# Shaping a minibinder against a Pseudomonas response regulator

A tyrosine sits on one of the target's helices, with side chains from both helices of a 71-residue minibinder gathered around its ring. The target is a response regulator from a Pseudomonas two-component system, and the sequence here may be a single domain of it.

Target sequence: MIASWESVGRIDGNVVIVEDDPTLLRITQYIVEELGAKTVTFETADQALEYLVQSSLHCCIVIADYGVPGQINGMDLVRIVREKWPSVKTLLMSGYPLLPETVPYPTVYLPKPWTVDQLLFSISRLLRPGTPDQKL

Starting binder: MDEEERRRRERLKELQQIFQEFQKYRRSPGDDNGKDDDDGDDDGDSDDEIALEFLESLLRSFLEYLRRRRE

This is the structural model for those sequences.
Amino acid sequence: MIASWESVGRIDGNVVIVEDDPTLLRITQYIVEELGAKTVTFETADQALEYLVQSSLHCCIVIADYGVPGQINGMDLVRIVREKWPSVKTLLMSGYPLLPETVPYPTVYLPKPWTVDQLLFSISRLLRPGTPDQKL
Amino acid sequence: MDEEERRRRERLKELQQIFQEFQKYRRSPGDDNGKDDDDGDDDGDSDDEIALEFLESLLRSFLEYLRRRRE
């Protein structure tokens, strides 16, 4: 476990986290903050999108749960981010199985339930050059 | 400078309280929650809902890491 924390790269910028379960949101936030990142959290993708429209220059990663309430879901948010702010890295979480080809490229997919180590590995994949690979 | 560390400390206290509630809930409510080994699954009523076991496991693992780091 500790080795996983030390092997994650530096996070330069805010990490936007979207999760409608307030307890999981806080746990996820605190894990990311322990990596040294600043976080901004929302319980809906609608609110996160509004933030990004105003502040995307400060955001480096969006971590979004697929199944959040509102006008758009987490997949919609990730797709918009990939289109409008391609330098922002995306991580999509879901408790429902998703077909890999439905996840916007490039995005790291993290199915629930996940462990602290799995989240850390997913973030480290986002930070590596060549950024996430949905291909063979 | 110190504001980020103070904020982190406040959040850690919050997580510790949440974890204590999980532990208290598992041990206290009704004495023996375990009926005859019959953990009925929830009826699958959640789209991306989080099982309490998932949250508890995350909390336990993360809090354990944080305790070791403070030394």

All the structures and binding outcomes that follow are computed, and none is measured.

That tyrosine is the target's Y30. The binder's first helix meets it with R11, E14 and L15, and forms salt bridges to the target's R26 and E34. The second helix lays F54, L55, L58, L59, F62 and Y65 along a largely hydrophobic surface that includes the target's W5, L24, I27, I31 and W114.

Each trial modifies the best design so far, called the reference, and is compared with it. Substitutions carry forward only when predicted binding improves.

## The second helix's tip and the first helix's polar contacts

Q: If we swap in R68→F, does the binder hold onto the target any differently?

A: Not really; predicted binding is about the same, so R68 stays. This position lies near the end of the second helix, where neither side chain keeps a lasting contact with the target in this design.

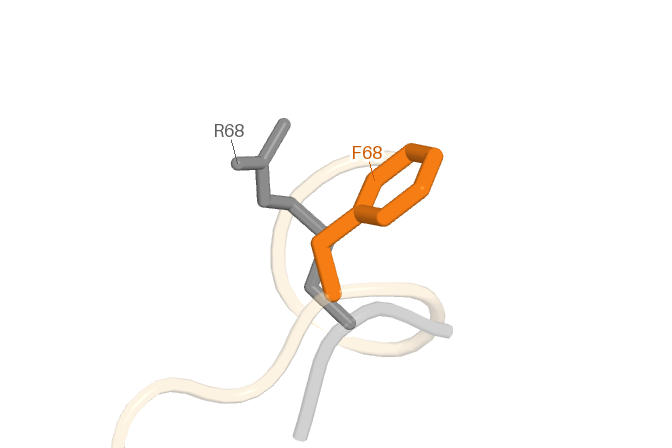
R68→F is shown with the old side chain gray and the new one orange; target residues would be blue, but none is near enough to draw. Here and below, any dashes link polar atoms that lie close in one sampled model; some don't hold up in repeat predictions, and the text doesn't count them.

Q: How do R8→K and D47→I together change binding?

A: They erode predicted binding. The binder's R8 forms a salt bridge with the target's E34, while D47 has no steady partner. The variant cannot be placed reliably on the target. Lysine keeps the charge but may miss arginine's reach and hydrogen-bonding geometry, though either substitution could be responsible.

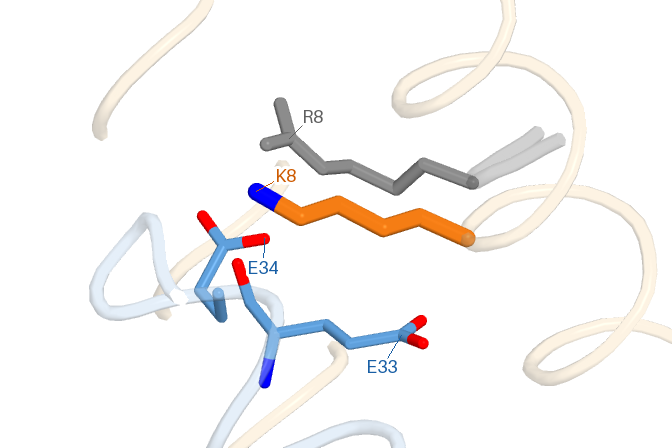
R8→K, overlaid on the reference pose, appears beside the target's E33 and E34.

Q: Is the binder worse than the reference after R11→H and E14→D?

A: No, it is predicted to bind better, and it becomes the reference. H11 rests against the target's Y30 as arginine does, and adds packing and a hydrogen bond to E33. D14 keeps the salt bridge to the target's R26 and the hydrogen bond to Y30, and now lies against that ring too, although glutamate's packing on R26 is lost.

Elsewhere, the binder's I18 meets R26, and its Y65 hydrogen-bonds to the target's E34. Shorter side chains may let the helix sit more snugly, but the credit cannot be divided between them.

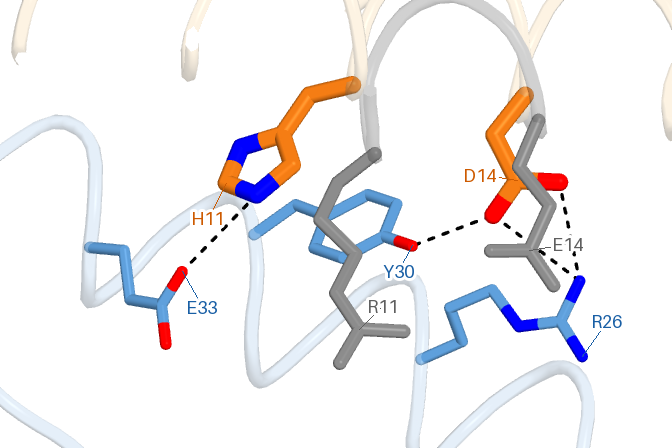
R11→H and E14→D are shown with the target's R26, Y30 and E33.

## The hydrophobic face and its borders

Q: Does F62→W damage binding?

A: It does; predicted binding suffers badly. The binder's F62 nestles among the target's W5, Y30, I31 and E34, whereas the tryptophan variant finds no convincing fit. The larger double ring probably needs more room than this enclosed spot offers.

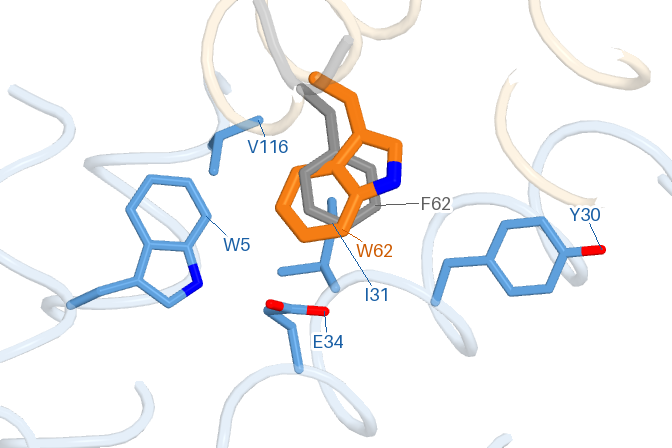
F62→W sits among the target's W5, Y30, I31, E34 and V116.

Q: Are H11→E and L58→N expected to increase affinity?

A: No; a large decrease is expected, and the binder's placement becomes uncertain. In the reference, H11 hydrogen-bonds to the target's E33, and L58 covers the target's I27, W114 and T115. Glutamate could repel E33, and asparagine would bring a polar amide onto a greasy patch. Either or both may explain the loss.

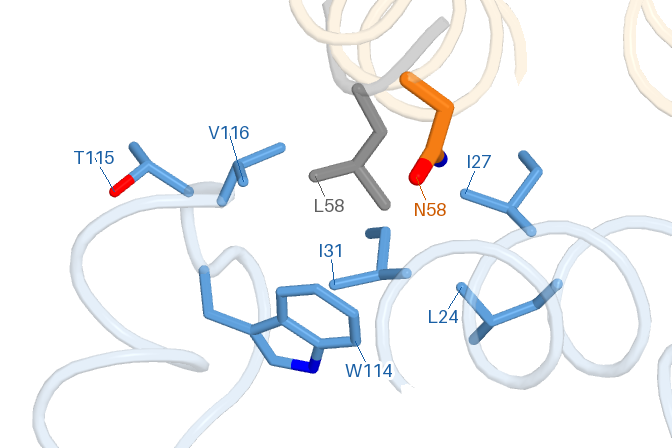
L58→N, overlaid on the reference pose, faces the target's L24, I27, I31, W114, T115 and V116.

Q: With Y65→L swapped in, does the binder hold on any differently?

A: Yes, its predicted hold weakens. Y65 lies against the target's W5 and E34 and hydrogen-bonds to E34. Leucine keeps W5 and reaches the target's V116, but gives up E34. The binder's L66 and R69 pick up packing on E34 and W5 respectively, apparently too little to make up for the tyrosine.

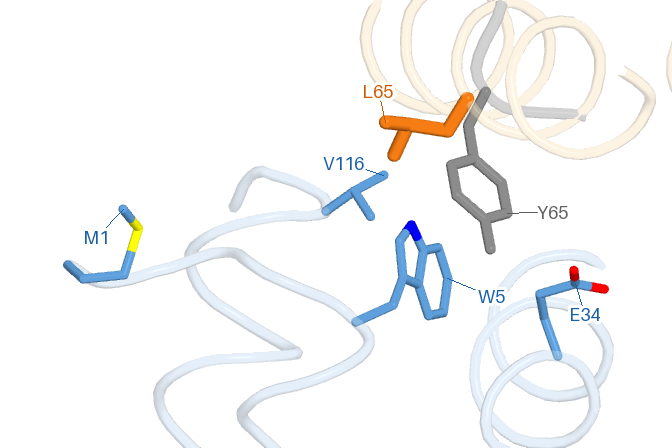
Y65→L is shown with the target's M1, W5, E34 and V116.

Q: What do R8→H, D14→M, F54→W and L58→V do to binding?

A: They sharply erode predicted binding, leaving no trustworthy pose. R8 and D14 supply salt bridges to the target's E34 and R26, which histidine and methionine are unlikely to replace. F54 fits against the target's L24, K112, P113 and W114, where tryptophan may crowd, while valine may underfill the space of L58. No single substitution can be blamed.

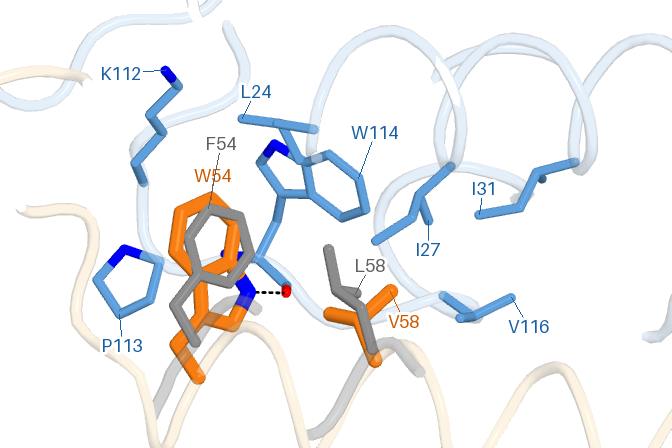
F54→W and L58→V appear with the target's L24, I27, I31, K112, P113, W114 and V116.

Q: Do L15→V, L55→E, L58→I and F62→Y make a worse binder than the reference?

A: Yes, it is predicted to bind far worse, with no dependable placement. All four original residues pack against the target, including L15 on its Y30 and L55 on its T23 and L24. Burying a charge at position 55 is a plausible cost, but so are the reshaped side chains at 15 and 58 and the extra hydroxyl at 62.

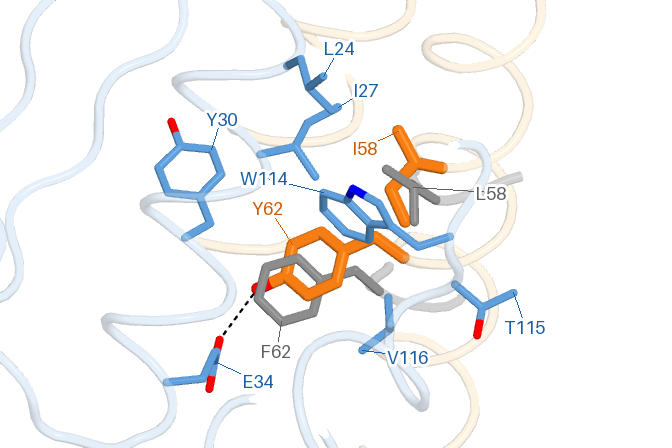
F62→Y and L58→I appear with the target's L24, I27, Y30, E34, W114, T115 and V116.

Q: Should we expect higher affinity from E53→R and S61→G?

A: No; a steep drop is expected, and the complex cannot be modelled with confidence. The contacts do not explain this, since E53 has no steady target partner and S61 only grazes the target's V116. Glycine may destabilize the second helix, although the charge reversal could also matter.

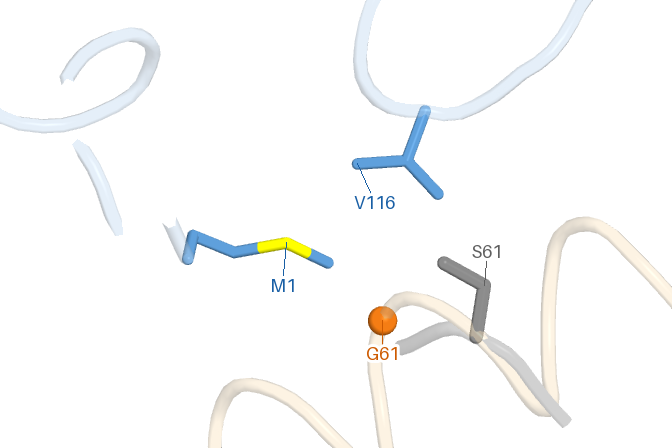
S61→G, overlaid on the reference pose, lies near the target's M1 and V116.

Q: If we swap in L52→I together with Y65→L, does the binder's grip change?

A: Yes, the modelled grip loosens. Position 52 makes no lasting target contact with either side chain, and L65 again trades the target's E34 for V116 while keeping W5. The result resembles Y65→L alone, suggesting that losing the tyrosine is the main cost.

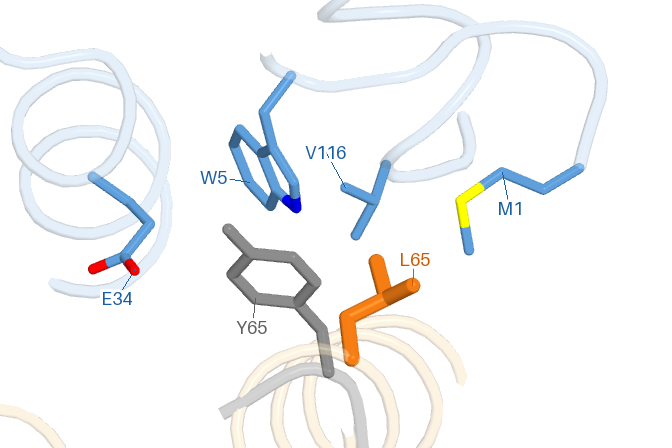
Y65→L is drawn beside the target's M1, W5, E34 and V116.

Q: How does F62→L change binding?

A: It greatly erodes predicted binding, and no reliable pose emerges. Leucine is hydrophobic, but may leave a gap where the phenyl ring meets the target's W5, Y30, I31 and E34. Taken with the tryptophan trial, this suggests that the site selects for phenylalanine's size and shape.

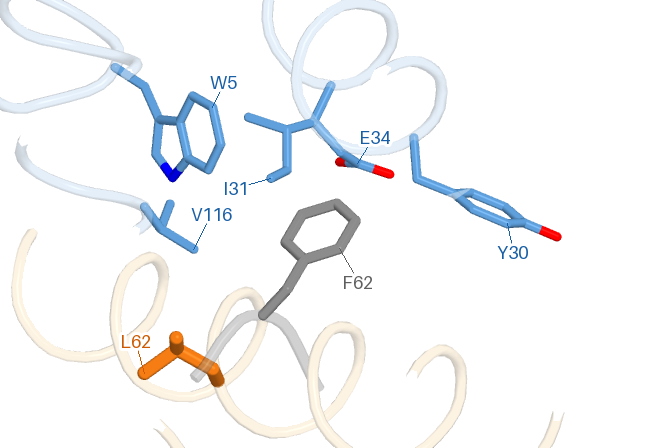
F62→L sits among the target's W5, Y30, I31, E34 and V116.

Q: Does Y65→R leave the binder worse than the reference?

A: Yes, it is predicted to bind worse. Arginine hydrogen-bonds to the backbone of the target's A3, leans on V116 and forms a salt bridge with D117, but loses tyrosine's contacts with W5 and E34. The binder's R8 and L66 gain packing on E34, and its R69 on W5. These new contacts seem to be worth less than a well-seated aromatic ring.

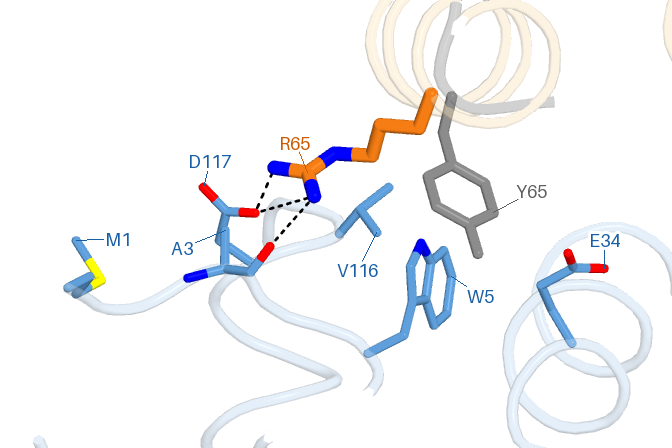
Y65→R is shown with the target's M1, A3, W5, E34, V116 and D117.

## The polar rim and the outskirts of the interface

Q: Does H11→V harm binding?

A: It does; predicted binding suffers severely, and the binder's position is no longer clear. H11 touches the target's Y30 and E33 and hydrogen-bonds to E33. Valine lacks the reach and polar groups of both histidine and the original arginine, and is less comfortable in a helix. Any of these differences may contribute.

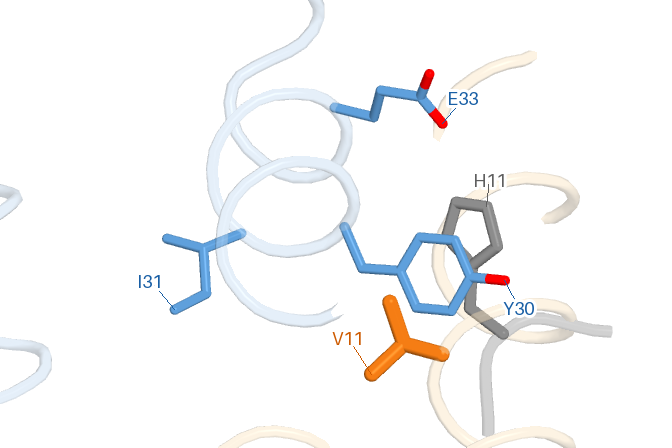
H11→V, overlaid on the reference pose, faces the target's Y30, I31 and E33.

Q: Is R70→S expected to increase affinity?

A: Yes, an increase is expected, and S70 joins the reference. Neither arginine nor serine keeps a contact with the target from this spot at the end of the second helix, so the contacts leave the gain unexplained.

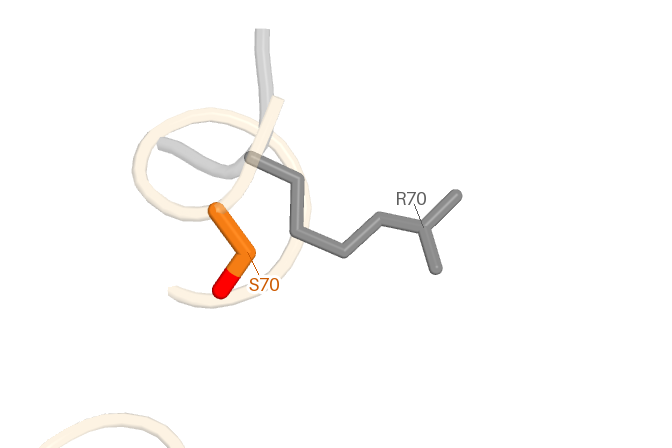
R70→S is shown with no target residue close enough to draw.

Q: If we swap in E4→R, F22→L, S28→R and R68→F, does the binder hold on differently?

A: Yes, it is predicted to hold on better, and all four enter the reference. Position 4 gives up a salt bridge to the target's R10 and instead brushes its E34, L35 and G36. F68 now rests on the target's I2, and the binder's L66 on E34. Positions 22 and 28 have no steady target contact before or after. R68→F alone makes little predicted difference in the starting design, so we cannot assume that its new contact explains the gain.

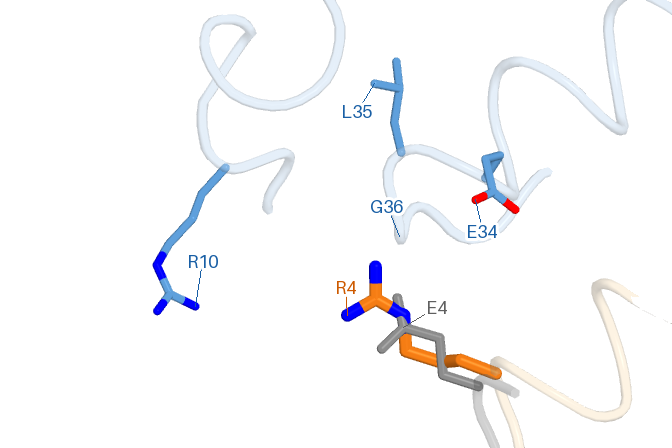
E4→R is shown with the target's R10, E34, L35 and G36.

Q: What effect does D14→K have on binding?

A: It weakens predicted binding by a wide margin. Lysine still lies against the target's Y30, but the hydrogen bond to Y30 and the salt bridge to R26 are gone. Both glutamate and aspartate make those bonds, so the position appears to need an acid, and a positive charge probably repels R26.

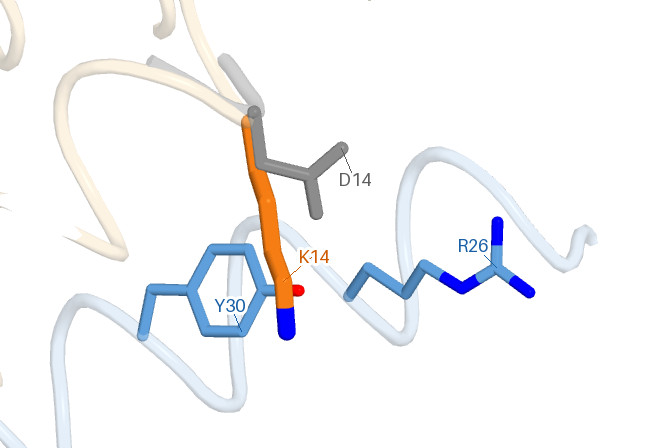
D14→K appears beside the target's R26 and Y30.

Q: Is the binder any worse than the reference after A51→Y?

A: No, it is predicted to bind better, and Y51 is carried forward. Alanine, early in the second helix, has no lasting contact with the target. Tyrosine reaches D21 in a target loop, packing against it and forming a hydrogen bond. A long side chain with a hydrogen-bond donor likely suits this acidic edge, extending the interface.

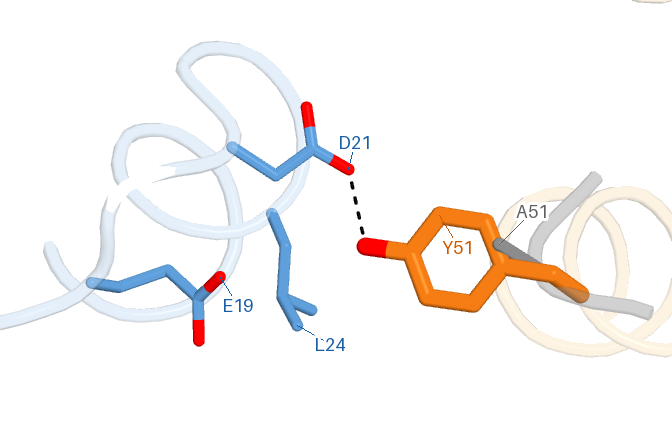
A51→Y is shown with the target's E19, D21 and L24.

Q: Does D36→A damage binding?

A: It doesn't; predicted binding is stable, and the reference keeps D36. This residue lies in the loop between the binder's helices, where neither aspartate nor alanine steadily engages the target.

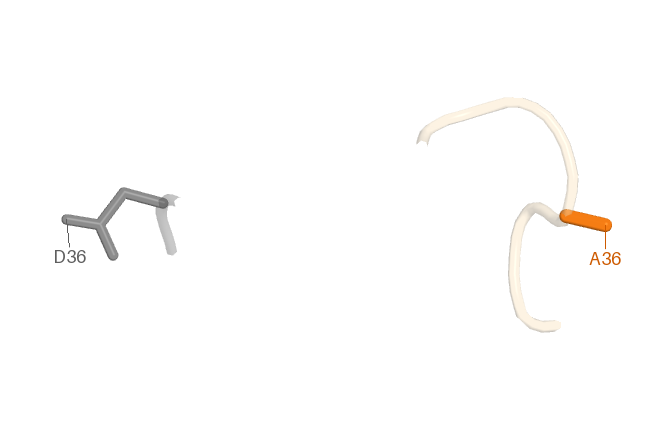
D36→A is shown with the earlier binder overlaid on the new pose and no target residue near enough to draw.

## The whole interface

The best design overall carries E4→R, R11→H, E14→D, F22→L, S28→R, A51→Y, R68→F and R70→S. It is predicted to bind far better than the starting binder, with a confidently modelled interface.

Final binder: MDERERRRREHLKDLQQIFQELQKYRRRPGDDNGKDDDDGDDDGDSDDEIYLEFLESLLRSFLEYLRFRSE

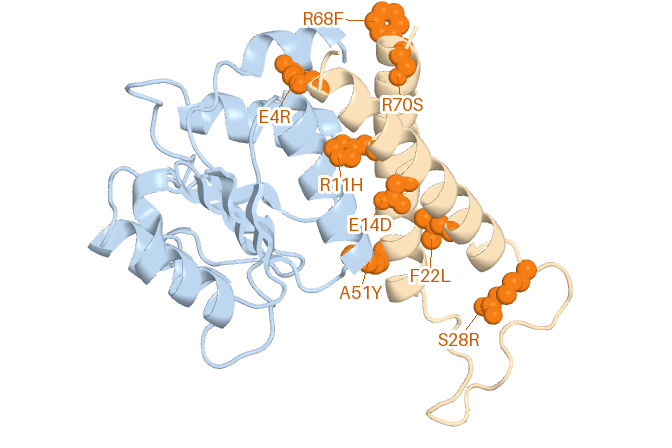
The final complex shows the target in pale blue and the binder in pale orange, with side chains that differ from the start as orange spheres.

The predictions favor a closely fitted hydrophobic face on the binder's second helix, with F54, L55, L58 and L59 covering the target around L24, I27 and W114. Support for these particular side chains comes from contacts and, except for L59, combined substitutions. Single substitutions give firmer support to phenylalanine at 62, beside the target's Y30 and I31, to tyrosine at 65, against its W5 and E34, and to tyrosine at 51, reaching its D21.

On the first helix, the predictions favor polar partners: an acid at 14 for the target's R26 and Y30, histidine at 11 for its Y30 and E33 and, less certainly, arginine at 8 for its E34. At the margins of the final model, the binder's R4 hydrogen-bonds to the backbone of E34 and F68 covers the target's I2.

The predictions argue against resizing F62, replacing Y65 with leucine or arginine, and placing valine at 11 or a positive charge at 14. More tentatively, they favor keeping polar side chains out of positions 55 and 58 and glycine out of the second helix.